Client: What is the target, and where does the binder sit?

Consultant: It is an ACT domain-containing protein from Butyricicoccus, possibly just one domain of it. The binder, an antibody Fv, covers a helix face and the neighbouring strands. All structures and binding outcomes here are computed, not measured.

Client: Here is the target: MQVTELAVGLTDGKDELVRLYDWLAQRKITVREINLKRKEGNSVKIVLFIAMPRHFDKVDFLRLQEDIPGVQSVEI

And the starting antibody: VH: QVQLVQSGAEVKKPGASVKVSCKASGYTFTDYYMNWVRQAPGQGLEWMGDIDLEDGDIQYDKKFQGRVTMTRDTSISTAYMELSRLRSDDTAVYYCARTEILPPFFKFIDVWGQGTTVTVSS VL: DIQMTQSPSFLSASVGDRVTITCRASQGIQIKLAWYQQKPEKAPKRLIYADYLLESGVPSRFSGSGSGTEFTLTISSLQPEDFATYYCQQTYRGPYTFGQGTKLEIK

Predicted starting complex, target first:
Amino acid sequence: MQVTELAVGLTDGKDELVRLYDWLAQRKITVREINLKRKEGNSVKIVLFIAMPRHFDKVDFLRLQEDIPGVQSVEI
Amino acid sequence: QVQLVQSGAEVKKPGASVKVSCKASGYTFTDYYMNWVRQAPGQGLEWMGDIDLEDGDIQYDKKFQGRVTMTRDTSISTAYMELSRLRSDDTAVYYCARTEILPPFFKFIDVWGQGTTVTVSS
Amino acid sequence: DIQMTQSPSFLSASVGDRVTITCRASQGIQIKLAWYQQKPEKAPKRLIYADYLLESGVPSRFSGSGSGTEFTLTISSLQPEDFATYYCQQTYRGPYTFGQGTKLEIK
């Protein structure tokens, strides 16, 4: 398991948060900690400390924006 | 329509017990937790405990442990809270309140019952 | 047990004001915080959950922010129906404690 920080900008809504957690769970990624970095209008930036499989390709996190409507930015 | 309807007001003597019911409607009862929260006159909200309505697993605040019993009857979608050895400072409004579970393990109360006034006086 | 401390305990404000209520946790609770509004002789009503998520049907003038140990509820333009008592609650670890409340009154 490899631990890293993931920052995600997204529309502030229950559905977006749920979809983010589901996306991570499907890939065997667990969330160890979640915090709010900032809130601007109807958007939020959240920071997650995540544990992922050792050989997980971090480039795949860029697909979050394609896979989840409302994701506005991804930083890993 | 999600709704929690509680039993009516109770007047009790010190040393007695009270059992408050909370009937749920409009949703799948066993998919949620039920909390019990009380509020003494002019005071804030005090969490007493919760129960997993599917398997009956319970968490009590230690302040009430030994005096409170939380149960449920899934056949009639009803949760119960019993408080024994009542004292005058147990006078309060008692609320049942449903926990919404967001992924994963986020637990937040989303629906409250109307409250049940319990008065303990000699 | 996690202690939740609200400030101020009492607030007097005018219609149209921007109001901020603070909730401080005795240890980090991440975003596992909710805000409730309670009017006299009524059950509490959820406004905000998971720190920043607005409950359906709650006006957009209400917002929540913060993380870790310090959290704020903001009402951007106070309305007559907003005069109530406000509570925060943490659900990070049981017992799931409430703040002592903030009573908001009209000036």

How do they meet?

Consultant: Binder residues carry HC or LC, for heavy or light chain, and are numbered sequentially along each chain. CDR-H3 lies against target helix residues K14, V18 and Y21, while the LC covers target strand residues E33 to L36 and also reaches K14.

Client: Does LC L53→S make it a weaker binder?

Consultant: Yes, it is predicted to be far weaker. In CDR-L2, LC L53 rests against target G13 and K14; with serine, no reliable pose emerges. A small polar side chain probably cannot replace that nonpolar cover.

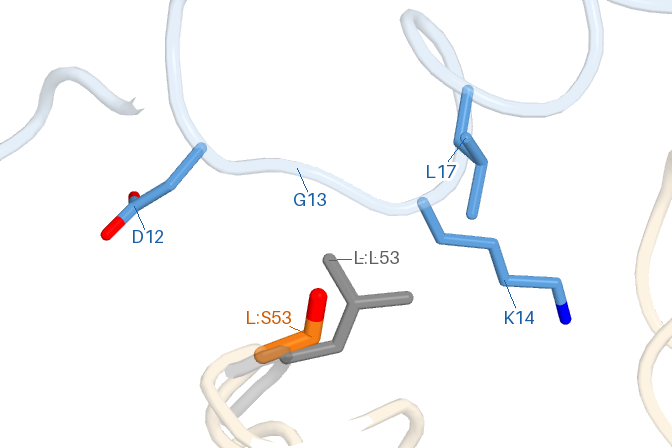
LC L53→S is overlaid on the earlier pose near target G13 and K14, with the old side chain gray, the new orange and target residues blue. These views use one predicted model apiece and draw its polar contacts as dashes; the text goes by what most predictions agree on, which may be fewer bonds.

Client: How does HC P103→W + HC P104→V fare against the starting design?

Consultant: Far worse, by prediction. These CDR-H3 prolines contact target V18 and Y21 respectively, and the mutant cannot be placed with confidence. Added bulk or lost loop rigidity could be responsible, but the substitutions cannot be judged separately.

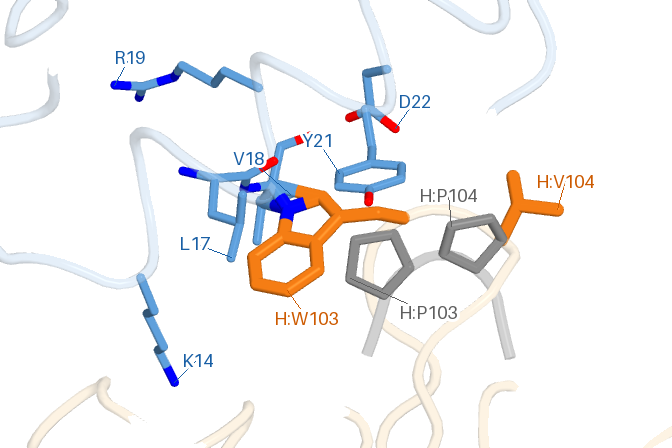
HC P103→W + HC P104→V is shown beside target V18 and Y21.

Client: Is it correct that LC D51→S outperforms the starting design?

Consultant: Yes, by a large predicted margin, making it the best design so far. Either residue at this CDR-L2 position only grazes target L36, so contacts don't explain the gain. Removing a charge beside a hydrophobic residue may help.

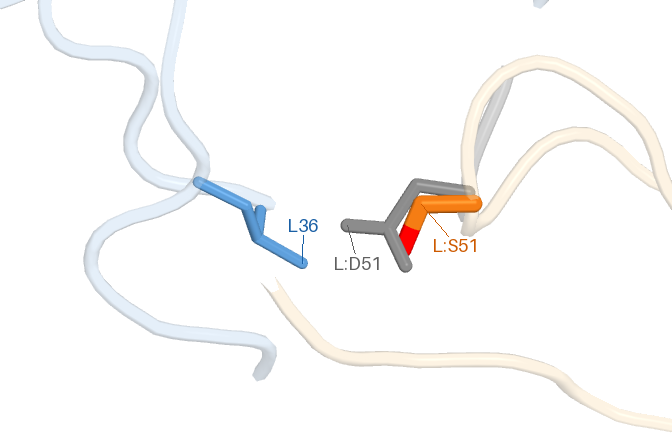
LC D51→S is shown beside target L36.

Client: Does LC S51→K then weaken binding?

Consultant: Yes, greatly, in the prediction. Serine brushes target L36, whereas lysine leaves no dependable pose. With aspartate also inferior, this spot seems to prefer something small and neutral.

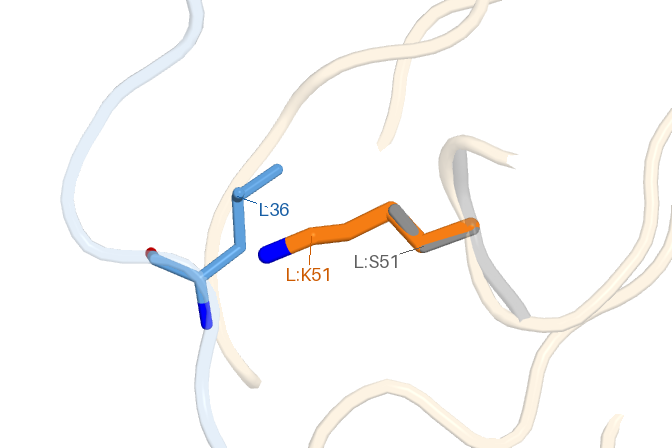
LC S51→K is overlaid on the earlier pose near target L36.

Client: How does HC E100→D compare with the best design so far?

Consultant: It is predicted to fare far worse. HC E100 in CDR-H3 forms a salt bridge with target K14, and the mutant has no convincing placement. Aspartate keeps the charge but is one carbon shorter, so reach probably matters.

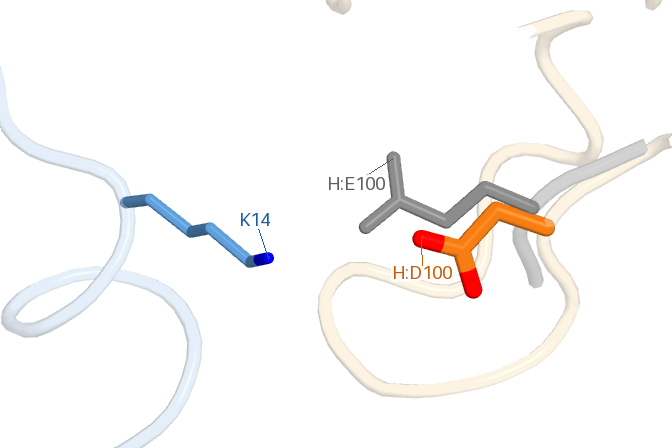
HC E100→D is overlaid on the earlier pose near target K14.

Client: Does HC F105→E + HC F106→L outperform the best design so far?

Consultant: It does in the prediction, and both substitutions carry forward. In CDR-H3, HC position 105 has no stable target contact either way. HC F106 lies against target I34, whereas leucine only skims target L17 and I34. Meanwhile, LC I31 gains a hydrogen bond between its backbone and that of target I34. The strand may fit more closely, though neither substitution can take sole credit.

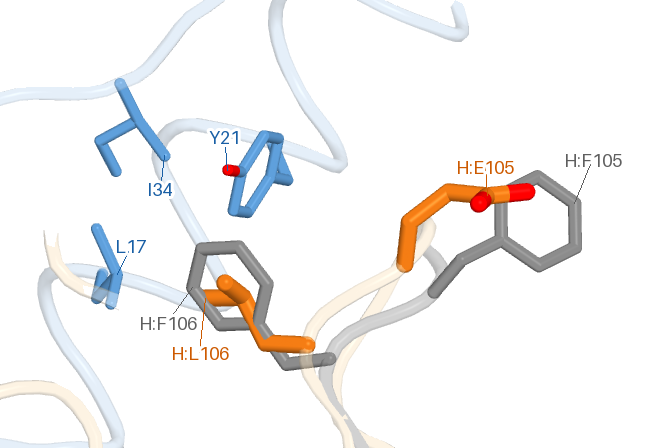
HC F105→E + HC F106→L is shown with target L17, Y21 and I34.

Client: Is the HC P103→M + LC Q30→G mutant a weaker binder?

Consultant: Yes, it is expected to be weaker. HC P103 now contacts target Y21; methionine adds target L17 and V18, and its loop neighbours gain contacts too. In CDR-L1, however, LC Q30 leans on target E33 and hydrogen-bonds to the target I34 backbone, while glycine merely brushes target I34 and N35. That loss may outweigh the gains, but neither substitution is tested alone.

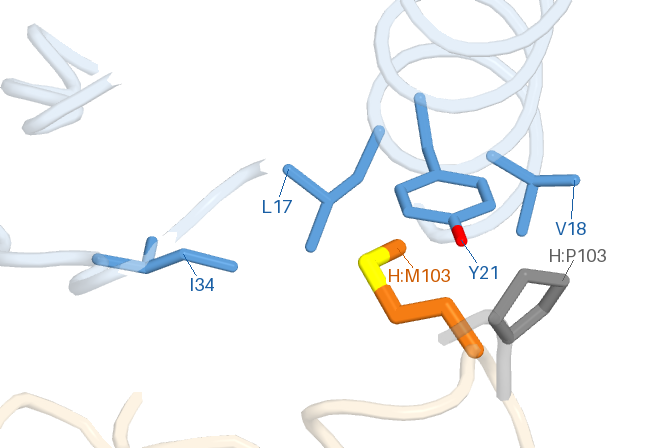
HC P103→M is shown with target L17, V18 and Y21.

Client: How does HC L106→H fare?

Consultant: Far worse than the best design so far, as modelled. Leucine lightly touches target L17 and I34, and histidine yields no trustworthy pose. A polar ring probably suits this hydrophobic patch poorly.

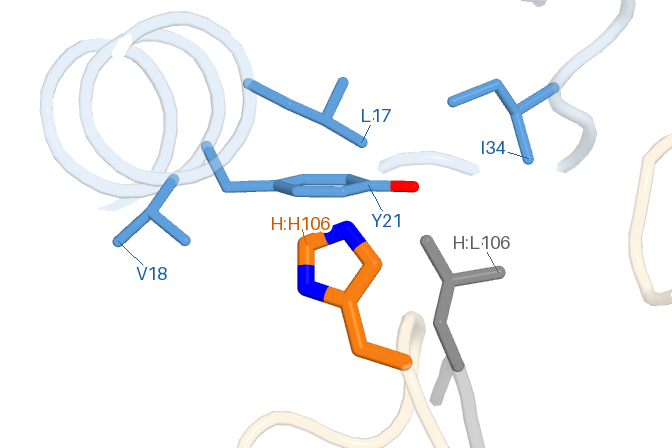
HC L106→H is overlaid on the earlier pose near target L17 and I34.

Client: Does LC Y49→V beat the best design so far?

Consultant: No, it is predicted to fall far short. Both framework residues only graze target K14 at this stage. In the mutant, that lysine gains a salt bridge with LC E55 but also lies near positively charged LC R46, and LC I31 loses its backbone hydrogen bond. Repulsion and the lost bond may outweigh the new pairing.

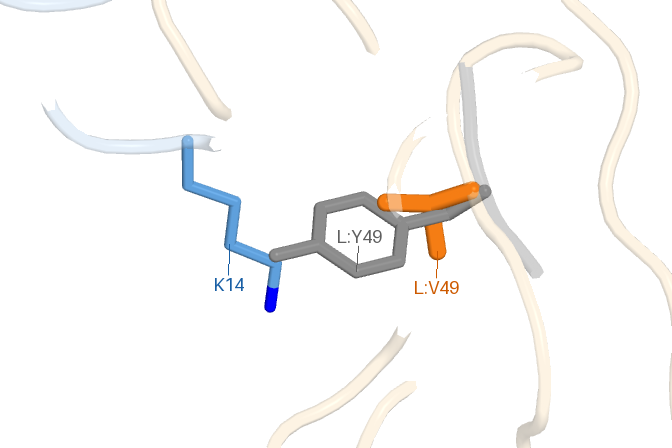
LC Y49→V is shown beside target K14.

Client: Does LC Y96→H weaken binding?

Consultant: Yes, predicted binding is weaker. Neither residue at this CDR-L3 position steadily contacts the target, so the effect is probably indirect. LC Y49 settles against target K14, but backbone hydrogen bonds disappear between LC I31 and target I34, and between LC G64 and target K39.

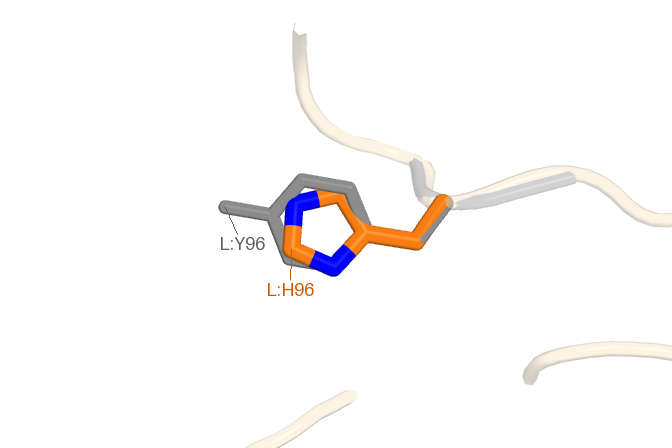
LC Y96→H is shown with no target residue close enough to draw.

Client: How does LC K32→E compare with the best design so far?

Consultant: Its computed binding is far worse. The CDR-L1 lysine has no lasting target contact, while glutamate forms a salt bridge with target K14. However, the pose shifts and LC I31 loses its backbone hydrogen bond. The new attraction may pull the antibody out of a better alignment.

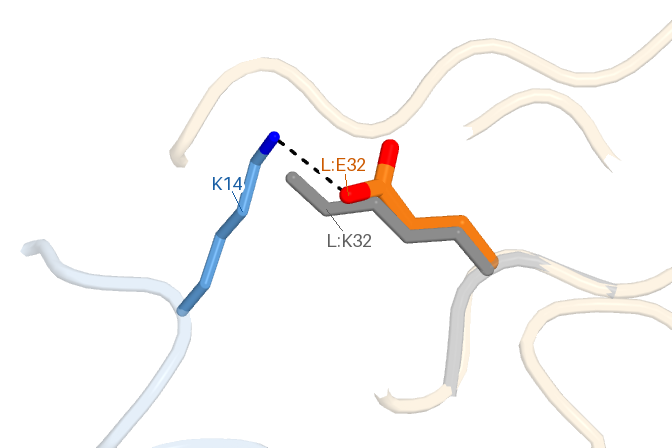
LC K32→E is shown near target K14, with the old binder overlaid on the new pose.

Client: Is it correct that LC L53→V outperforms the best design so far?

Consultant: No, it underperforms heavily in the prediction. Leucine covers target G13 and K14, and valine, like serine, gives no reliable pose. Being hydrophobic is apparently insufficient without leucine's length and shape.

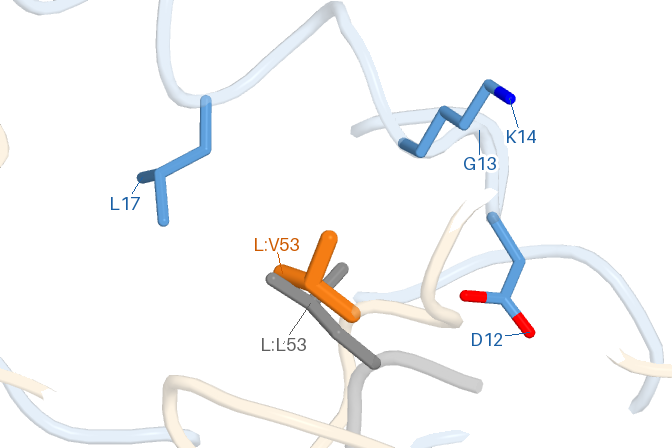
LC L53→V is shown beside target G13 and K14.

Client: Does HC L106→I + LC Y52→I make a weaker binder?

Consultant: Yes, much weaker by prediction. HC L106 skims target L17 and I34, while LC Y52 in CDR-L2 spreads across target D12, V44 and I46. The mutant's placement is uncertain. Losing the broad ring, moving the branch at HC position 106, or both could be the cause.

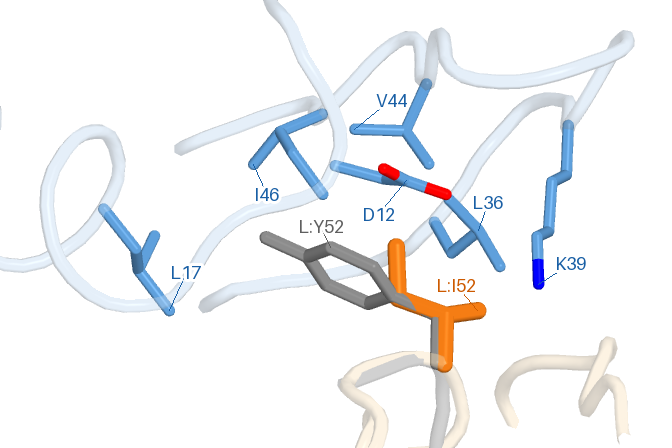
LC Y52→I is overlaid on the earlier pose near target D12, V44 and I46.

Client: How does HC P103→V fare?

Consultant: It is predicted to fare better, and becomes the best design so far. Proline contacts target Y21, while valine engages both V18 and Y21. HC L106 also settles onto target I34, although LC I31 loses its backbone hydrogen bond, so that bond appears dispensable. A compact hydrophobic side chain seems to fit this helix face.

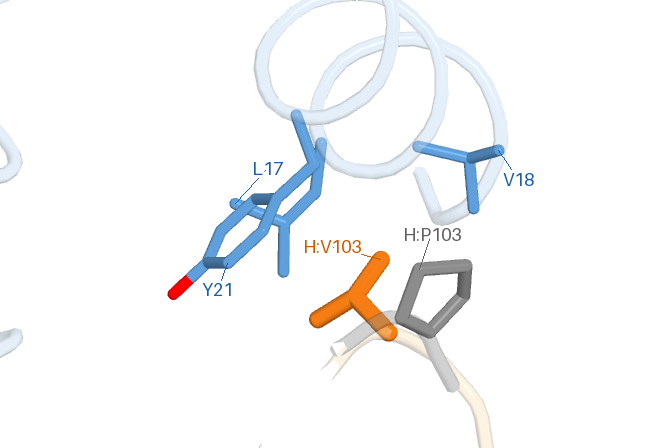
HC P103→V is shown with target L17, V18 and Y21.

Client: Does LC I31→F outperform that design?

Consultant: No, its modelled binding is far worse. Both CDR-L1 residues lie along target I34, N35 and L36. With phenylalanine, HC E105 gains contacts with target Y21 and I34, and LC Y52 with target L36. But HC L106 loses its packing against target I34, and LC Q30 loses both its target E33 contact and its hydrogen bond. The larger ring probably displaces more useful interactions.

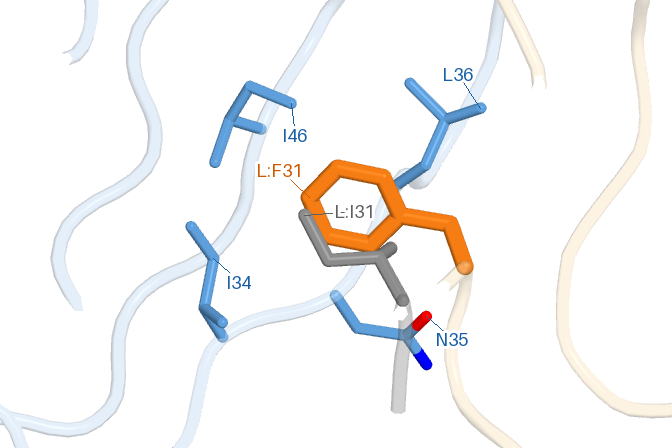
LC I31→F is shown with target I34, N35 and L36.

Client: Which design ranks highest overall?

Consultant: The one carrying HC P103→V + HC F105→E + HC F106→L + LC D51→S. It is predicted to bind far better than the start, with a confidently modelled interface.

Its sequence is: VH: QVQLVQSGAEVKKPGASVKVSCKASGYTFTDYYMNWVRQAPGQGLEWMGDIDLEDGDIQYDKKFQGRVTMTRDTSISTAYMELSRLRSDDTAVYYCARTEILVPELKFIDVWGQGTTVTVSS VL: DIQMTQSPSFLSASVGDRVTITCRASQGIQIKLAWYQQKPEKAPKRLIYASYLLESGVPSRFSGSGSGTEFTLTISSLQPEDFATYYCQQTYRGPYTFGQGTKLEIK

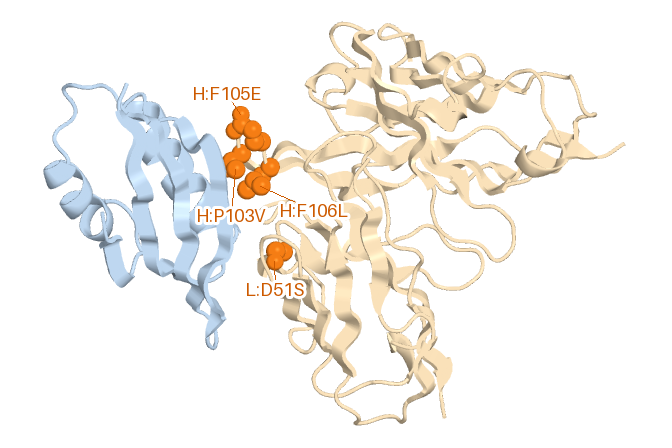
The whole final complex shows the target pale blue, the binder pale orange and side chains differing from the start as orange spheres.

Client: What does this target want from a binder?

Consultant: Around target K14, the predictions favor glutamate's reach at HC 100, with leucines at HC 102 and LC 53. Against target V18 and Y21, they favor compact nonpolar residues, HC V103 and HC P104. HC L106, favored together with HC E105, meets target I34.

Along the target's strands, LC Q30 supplies a hydrogen bond, LC I31 aliphatic packing and LC Y52 a broad ring, while framework residues LC G64 and LC S67 add hydrogen bonds. LC 51 does best small and neutral, and the tyrosines at LC 49 and LC 96 are worth keeping despite little direct contact.

The predictions disfavor charge at LC 51, shorter side chains at HC 100 or LC 53, histidine at HC 106 and extra bulk at LC 31. They also caution against adding a salt bridge to target K14 at the expense of the surrounding fit.